# Designing a nanobody against the putative monooxygenase YdhR

The target, putative monooxygenase YdhR from Pseudonocardia: MAAMQTFVITFRLHDMTDDGYRALRDELAPAFAELPGLLATVWLADAATGTFGGVHLFTDTGAADAFAESRLFRTVVLCPHLADLRVQRFTVDETTTRRTQPGIRIVPTGAITLWPTAGTRSG

The starting nanobody, numbered sequentially along the chain: EVQLVESGGGLVQPGGSLRLSCVGSGRTFGIDTMGWYRQAPGQEPEFLARIRWTEKITYADSVKGRFTISRDLAKSTVYLQMDYLKPEDTAVYYCNARILATNTDAWGQGTQVTVSS

In silico complex, binder last:
């Protein structure tokens, strides 16, 4: 069984306005949401250092490989406004991760729900 | 600063074809969305086609099936292939880029297309 994978992508902004970065997130988010096998994306921000990024969780190595070969990935890594870009890929230790998820549930169908929430069901 | 220059317009008979080109300078490619609009005298501008960085393409219903947008990133050029042209396609055609870094639009100066006998 192929293991879950995660990408940690971080960068700083170069020659991009605040409104421009909001627009970038608006363009990228739907594209990430449509990726086959993407389970979740956590978008990162550190105002103190001006560092931003995302953690992208994939259901298996095939989905992760497809992302790494995708136009979306190429667009991100080649974007001149994303300076000091760093990409790291990890295999998820699913056993340990499961034991440390009081607020996150990963189900066999690849769906992820955040808990604790008042409404525990997705719409 | 982004500059867009259209070319390829002209006079063509009904049923004919033209290919418009839009050459960009500055930061017009990669993540930027490119598109085509047209405006006939006394009318509001009309959206025709858009191509996003994902290669997702959207066409206006009025030209779907007759017009094809494409791009060549190496040449910083976006194209509009126009087939089966009709007199109502007569207009000035404009290239547009949504510049993502500033979330603003850049426009070309336009190129005239005239479809008549």
């Amino acid at each position: 069984m192929a293991a879950m994978q995660t990408f940690v992508i971080t960068f700083r902004l170069h020659d991009m306005t605040d409104d421009g970065y909001r627009a970038l997130r608006d363009e990228l988010a739907p594209a990430f949401a449509e990726l086959p096998g993407l389970l979740a994306t956590v978008w990162l921000a550190d105002a103190a250092t001006g560092t931003f990024g995302g953690v992208h969780l994939f259901t298996d190595t095939g989905a992760a490989d497809a992302f790494a070969e995708s136009r979306l990935f190429r667009t991100v890594v080649l974007c001149p406004h994303l300076a000091d870009l760093r990409v790291q890929r990890f295999t998820v230790d699913e056993t340990t991760t499961r034991r440390t998820q009081p607020g996150i549930r990963i189900v066999p169908t690849g769906a992820i729900t955040l808990w604790p929430t008042a409404g525990t069901r997705s719409g | 600063e982004v500059q867009l220059v259209e070319s390829g317009g002209g006079l063509v008979q009904p049923g004919g074809s033209l290919r418009l080109s839009c050459v960009g300078s500055g930061r017009t490619f990669g993540i930027d969305t490119m598109g085509w609009y047209r405006q006939a005298p006394g009318q509001e501008p009309e959206f025709l086609a858009r191509i996003r960085w994902t290669e997702k393409i959207t066409y206006a219903d009025s030209v779907k099936g007759r017009f094809t947008i494409s791009r060549d990133l190496a040449k910083s050029t976006v194209y509009l292939q126009m087939d089966y042209l009709k007199p109502e396609d007569t207009a000035v055609y404009y290239c547009n880029a949504r510049i993502l870094a500033t979330n603003t639009d850049a426009w070309g100066q336009g190129t005239q297309v005239t479809v008549s006998s």

Every structure and binding outcome here is a prediction, with no affinity measurement behind it.

## Position 53 and the CDR3 loop

Would W53L, in the binder's CDR2, be a gain or a loss for predicted binding? A gain. Trp53 hydrogen-bonds to the target's Glu27 and lies against Leu28, Ala31, Leu72 and Thr75, while leucine keeps only Thr75. Fewer contacts hardly explain an improvement, though the smaller side chain may let neighboring loops settle: the binder's Ile31 and Leu100 both change partners. This variant becomes the current lead.

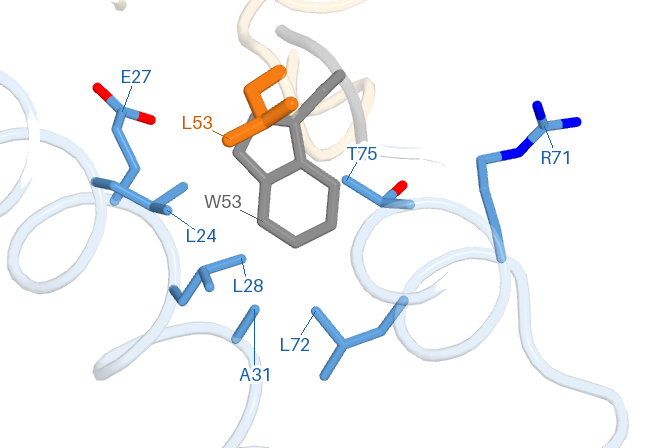
W53L near the target's Glu27, Leu28 and Thr75, with the old side chain gray, the new one orange and target residues blue. Dashes in these pictures mark polar contacts in a single prediction; only those that persist from model to model count as bonds in the text.

Does A101P, in CDR3, reduce modelled binding? Yes, sharply, leaving no reliable pose. Ala101 rests against the target's His81 and makes backbone hydrogen bonds with Thr17. Proline restricts the backbone, which this version of the loop may not accommodate. Alanine stays.

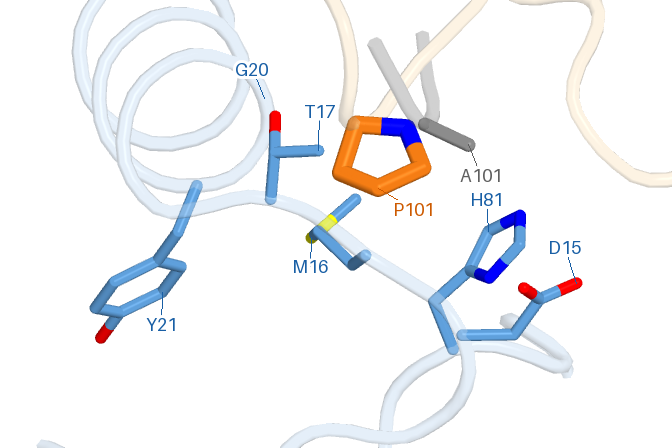
A101P laid onto the earlier pose, near the target's Met16, Thr17 and His81.

Is the variant with L100I and T102Y a predicted upgrade or downgrade? An upgrade. Ile100 keeps leucine's contacts with the target's helical Ala23 and Leu24, while Met16 now meets the binder's Ala101 instead. Thr102 only grazes the target, whereas the longer tyrosine lies against Thr17 and hydrogen-bonds to Asp15. That reach plausibly helps, but neither mutation is tested alone. Both carry forward.

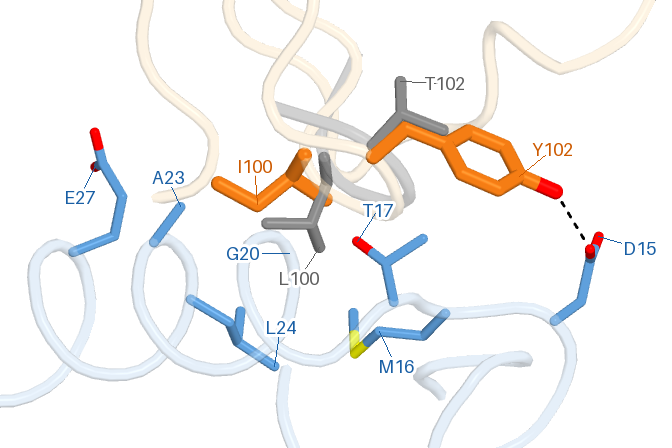
L100I and T102Y near the target's Asp15, Thr17, Ala23 and Leu24.

What affinity change is expected from R27H with A101Q? A large decrease, with no dependable binding arrangement. In the current lead, CDR1's Arg27 forms a salt bridge with the target's Asp15, which a shorter, mostly neutral histidine is unlikely to replace. Glutamine also adds bulk where Ala101 meets the target's Met16 and His81. Either could be responsible, and both are dropped.

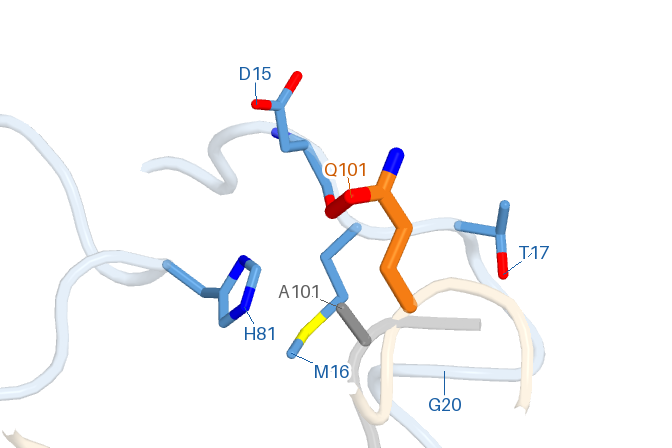
A101Q near the target's Met16, Thr17 and His81.

## CDR2 and the contacts across from it

Would E55G be a gain or a loss for computed binding? A heavy loss. The binder's Glu55 lies against the target's Arg71 and forms a salt bridge with it. Glycine removes that side chain and loosens the backbone, which may be why the model finds no convincing pose.

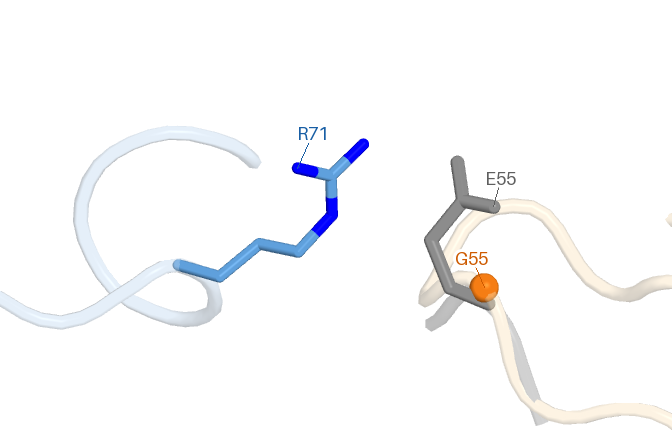
E55G laid onto the earlier pose, beside the target's Arg71.

Does L53H weaken predicted binding? Yes, greatly. In the current lead, Leu53 sits against the target's Glu27, and with histidine the complex cannot be placed reliably. A flat, polar ring probably suits this spot, close to the target's Leu24 and Leu28, less well than a branched hydrocarbon.

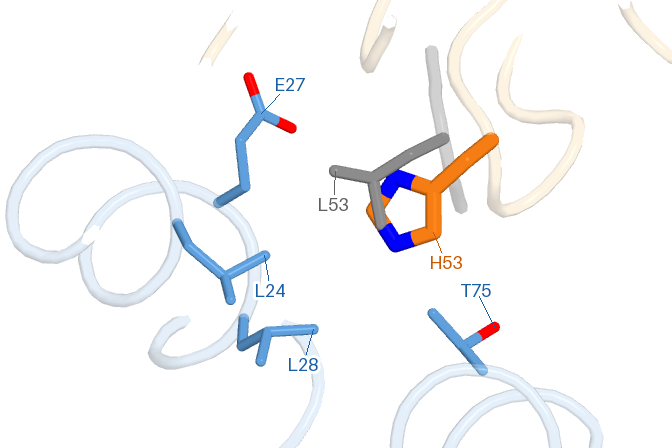
L53H laid onto the earlier pose, near the target's Leu24, Glu27, Leu28 and Thr75.

Is L53I an upgrade or a downgrade in the model? Neither; it is a sideways move. Isoleucine keeps the contact with the target's Glu27 and adds Thr75. With the same size and greasy character, it appears interchangeable with leucine, which the current lead retains.

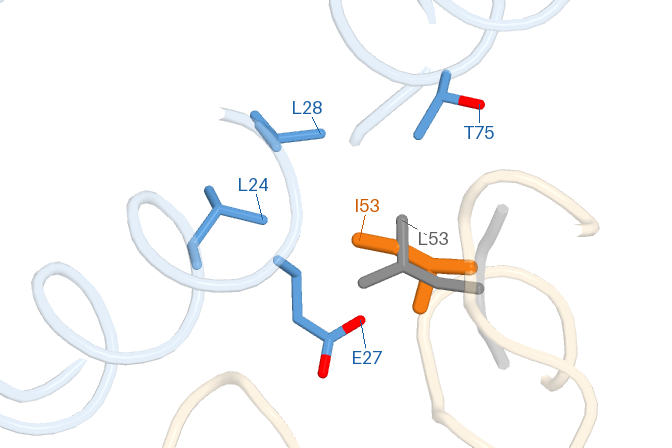
L53I near the target's Glu27 and Thr75.

How is affinity expected to change with A101M? It falls steeply, and no trustworthy pose remains. Methionine is nonpolar like alanine, so size is the likelier problem. A long side chain between the target's Met16 and His81 could push the binder's backbone away from Thr17.

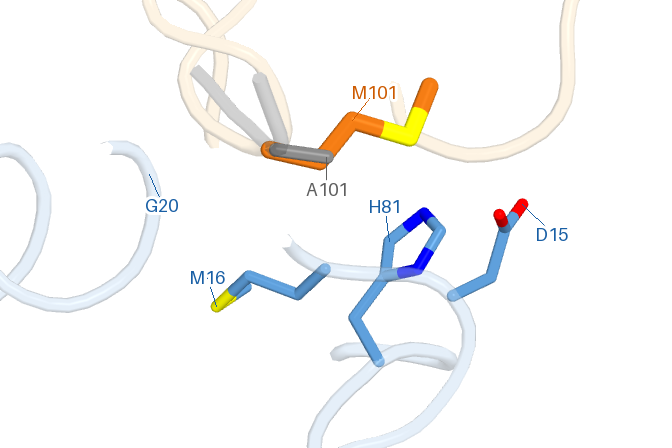
A101M near the target's Met16 and His81.

Would L53N, I100T, Y102R and N103Q together be a predicted gain or loss? A large loss, without a credible pose. The first two mutations put polar groups where hydrocarbons meet the target's Glu27, Ala23 and Leu24. The others alter the side chains that hydrogen-bond to its Asp15 and Asp19. With so much disturbed, no single cause can be picked out.

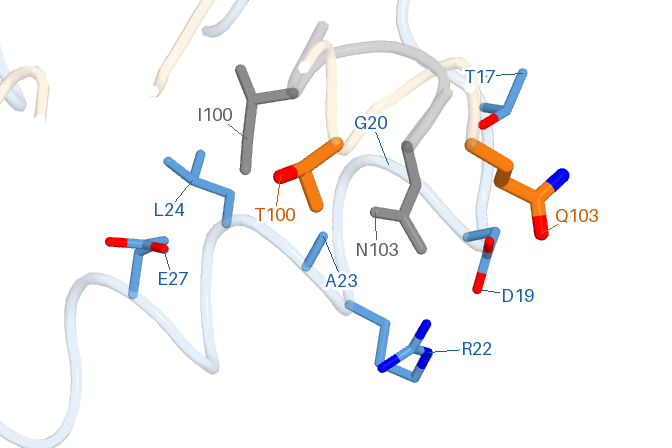
N103Q and I100T laid onto the earlier pose, near the target's Asp19, Ala23 and Leu24.

Does E55K reduce computed binding? Yes, severely, and the binder has no well-supported placement. Lysine puts a positive charge where glutamate pairs with the target's positive Arg71. Taken with the glycine result, this suggests that the position needs its negative charge.

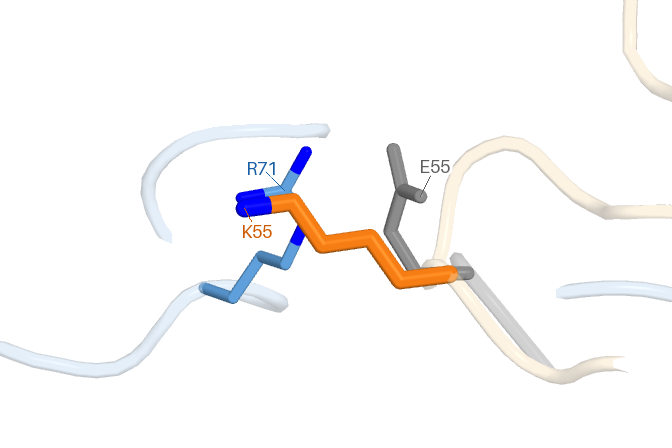
E55K laid onto the earlier pose, beside the target's Arg71.

## CDR1 and its neighboring loops

Is the combination of F29P, I31K, I100V and Y102S a modelled upgrade or downgrade? A major downgrade, with the pose left uncertain. Phe29 has no lasting target contact, but proline could reshape CDR1. Lysine brings charge to where Ile31 meets the target's Cys79 and His81. Valine offers less surface to its Ala23 and Leu24, and serine probably cannot reach Asp15. Any of these could contribute.

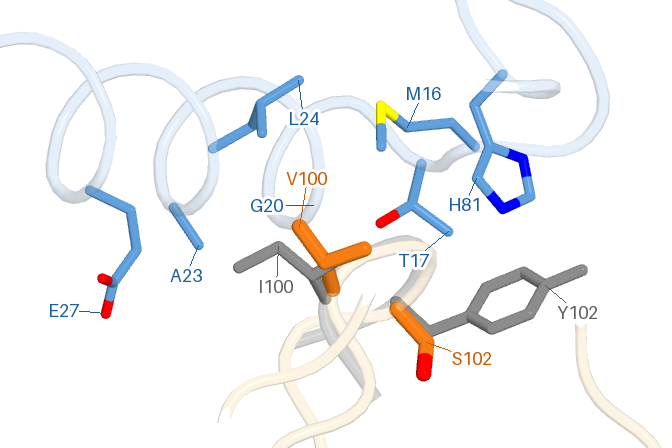
I100V and Y102S near the target's Thr17, Ala23 and Leu24.

What is the expected affinity change for L53W, T54P, I100L and N103D? A decrease. Trp53 spreads over the target's Leu28, Ala31, Leu72 and Thr75, hydrogen-bonding to the last. Pro54 meets Arg71, and Leu100 covers Ala23, Leu24 and Glu27. However, the binder's Glu55 loses its salt bridge, and Asp103 sets a negative charge beside the target's Asp19 without asparagine's hydrogen bond. These polar losses may outweigh the added packing, so the current lead stands.

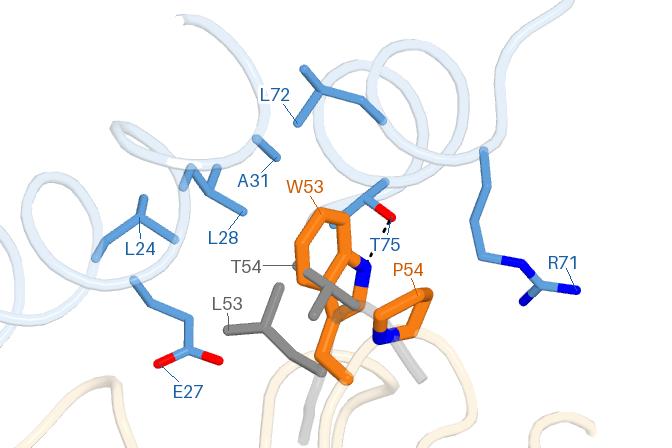
L53W and T54P near the target's Leu28, Ala31, Arg71 and Thr75.

Would T33N, in CDR1, be a gain or a loss for predicted binding? A gain. Thr33 scarcely reaches the target's Glu27, while asparagine's amide extends far enough to donate a hydrogen bond to it. This likely accounts for the improvement, and Asn33 joins the current lead.

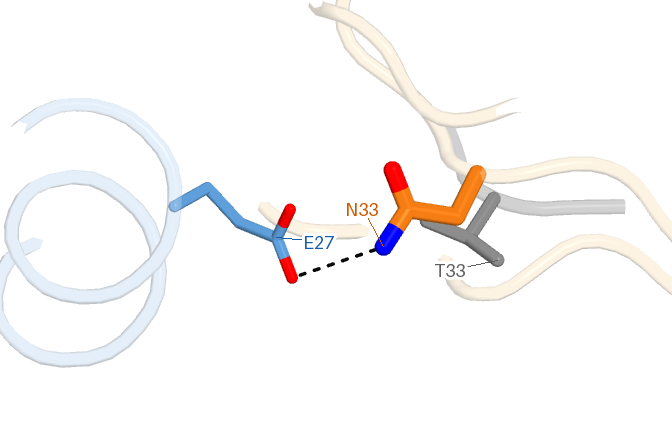
T33N beside the target's Glu27.

## Position 101 and the surrounding loops

Does A101P reduce modelled binding in this updated background? Yes, though less drastically than before. Proline keeps alanine's contacts with the target's Met16 and His81 and the backbone hydrogen bonds to Thr17, so the local contacts do not explain the drop. Elsewhere, the binder's Arg71 comes close to the target's Arg71, a possible source of repulsion. Alanine remains.

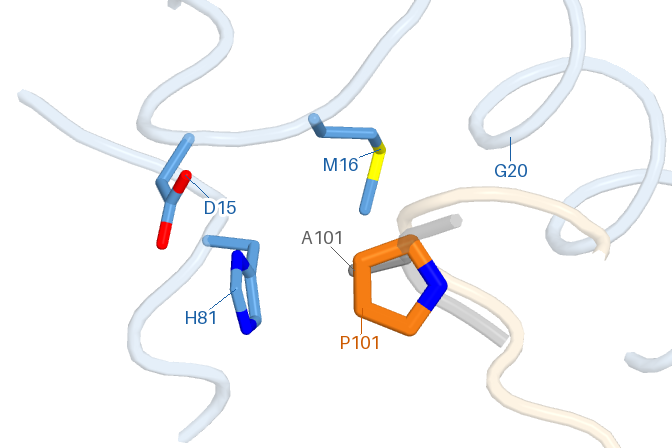
A101P near the target's Met16 and His81.

Is A101D a predicted upgrade or downgrade? A steep downgrade, yielding no dependable pose. Aspartate brings charge into alanine's snug site against the target's Met16 and His81, not far from Asp15. Shedding water there, near another acid, is probably costly.

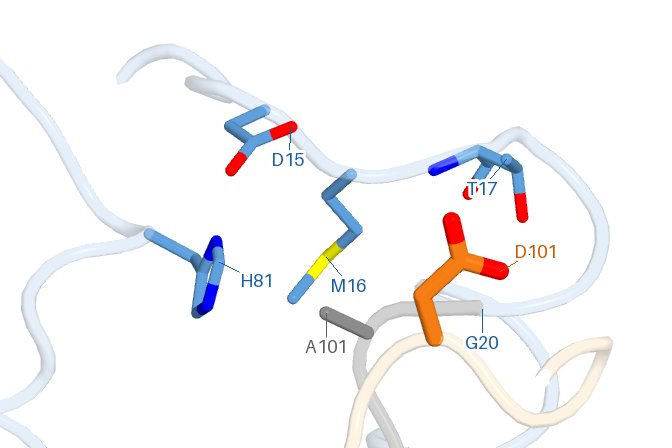
A101D laid onto the earlier pose, near the target's Asp15, Met16 and His81.

What affinity change is expected from T28G, K56R, T58D and A101P together? An increase. None of the old residues at 28, 56 and 58 contacts the target steadily. Now Gly28 brushes the target's His81, Arg56 brushes Pro30, and Asp58 stays clear. Pro101 preserves alanine's contacts, while the binder's Leu53 shifts from the target's Glu27 to Thr75. These small changes do not readily explain the gain, but all four mutations carry forward.

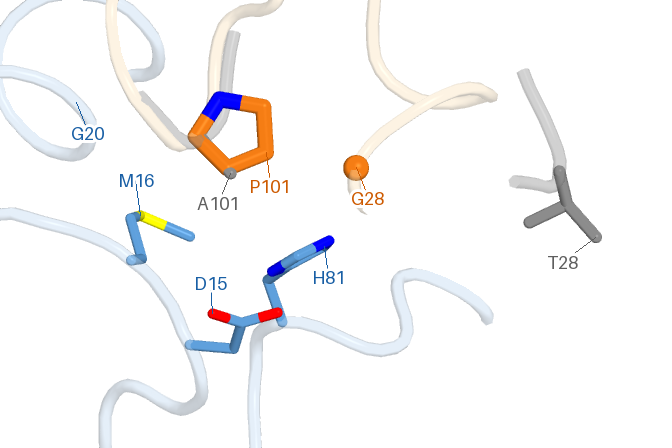
A101P and T28G near the target's Met16 and His81.

Would L53Y be a gain or a loss for computed binding? A loss. Tyrosine keeps leucine's contact with the target's Thr75, adds Leu24 and hydrogen-bonds to the Thr75 backbone. Yet the binder's Ile31 loses the target's Cys79, suggesting that the ring disturbs neighboring packing. Leucine stays.

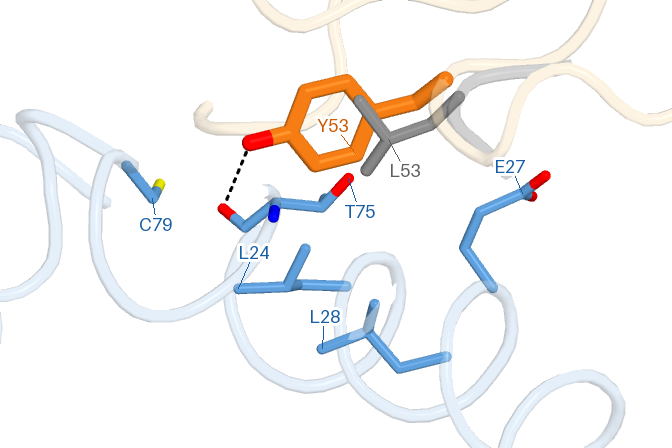
L53Y near the target's Leu24, Thr75 and Cys79.

Do I31L, L53W, I100L and P101A together reduce predicted binding? Yes, they do. Trp53 reaches widely, from the target's Leu24 and Leu28 to Thr75, Val76 and Cys79. Leu31 trades the target's Pro80 for His81, Leu100 loses Ala23 and Leu24, and Ala101 matches proline's contacts. Tryptophan may be crowding its neighbors, though this round cannot separate the effects. The set is discarded.

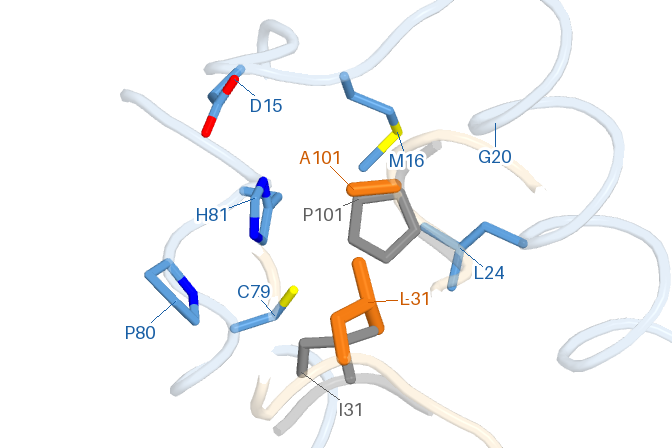
P101A and I31L near the target's Met16, Cys79, Pro80 and His81.

Is P101A alone a modelled upgrade or downgrade? A downgrade. Alanine retains the target's Met16, Thr17 and His81, but other contacts rearrange. The binder's Gly28 gains a backbone hydrogen bond to His81, while Ile31 loses Pro80, Leu53 leaves Thr75 for Leu24, and Glu55 loses its salt bridge. Proline thus helps here after hurting in earlier backgrounds, perhaps because its rigidity pays only when the surrounding loops suit it.

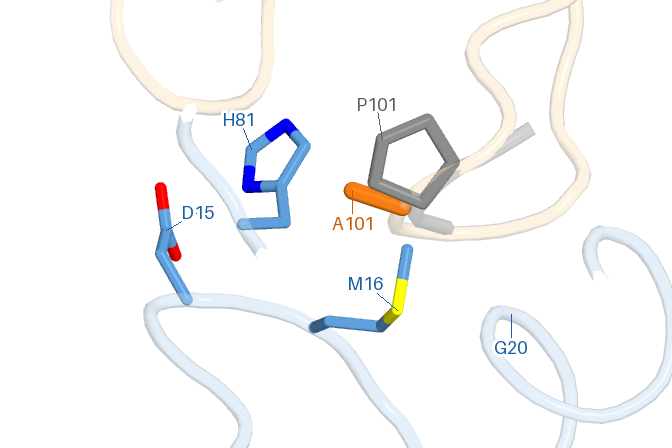
P101A near the target's Met16 and His81.

## What this target wants

The best design carries T28G, T33N, W53L, K56R, T58D, L100I, A101P and T102Y. It has a confidently modelled interface and is predicted to bind far better than the start.

Its sequence: EVQLVESGGGLVQPGGSLRLSCVGSGRGFGIDNMGWYRQAPGQEPEFLARIRLTERIDYADSVKGRFTISRDLAKSTVYLQMDYLKPEDTAVYYCNARIIPYNTDAWGQGTQVTVSS

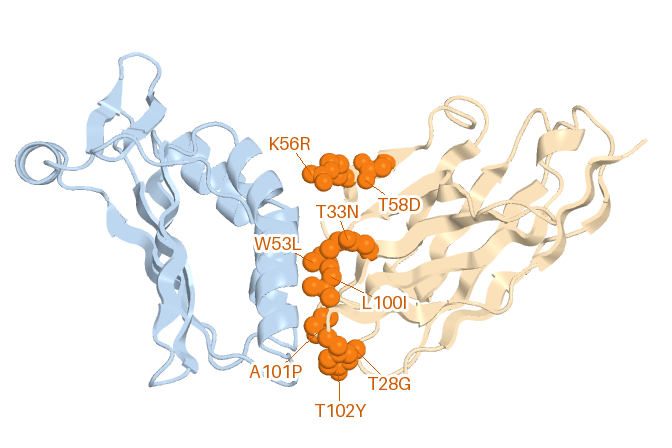
The final complex, with the target pale blue, the binder pale orange and side chains that differ from the start as orange spheres.

The predictions favor a binder that meets the target's charges with complementary partners. The binder's Glu55 pairs with Arg71, its Arg52 and Asn33 engage Glu27, its Arg27 and Tyr102 engage Asp15, and its Asn103 hydrogen-bonds to Asp19. Of these, only Glu55 and Asn33 are supported by single-mutation comparisons.

They also favor modest, branched hydrocarbons: leucine or isoleucine at 53 near the target's Thr75, Ile100 against its Ala23 and Leu24, and Ile31 against its Cys79 and Pro80. Position 101 needs a compact, nonpolar residue that keeps the backbone bonded to the target's Thr17. Alanine serves, and proline is preferred only in the final background.

The predictions argue against long or charged side chains at 101, losing or reversing the charge at 55, and aromatic rings at 53, even when those rings touch more of the target.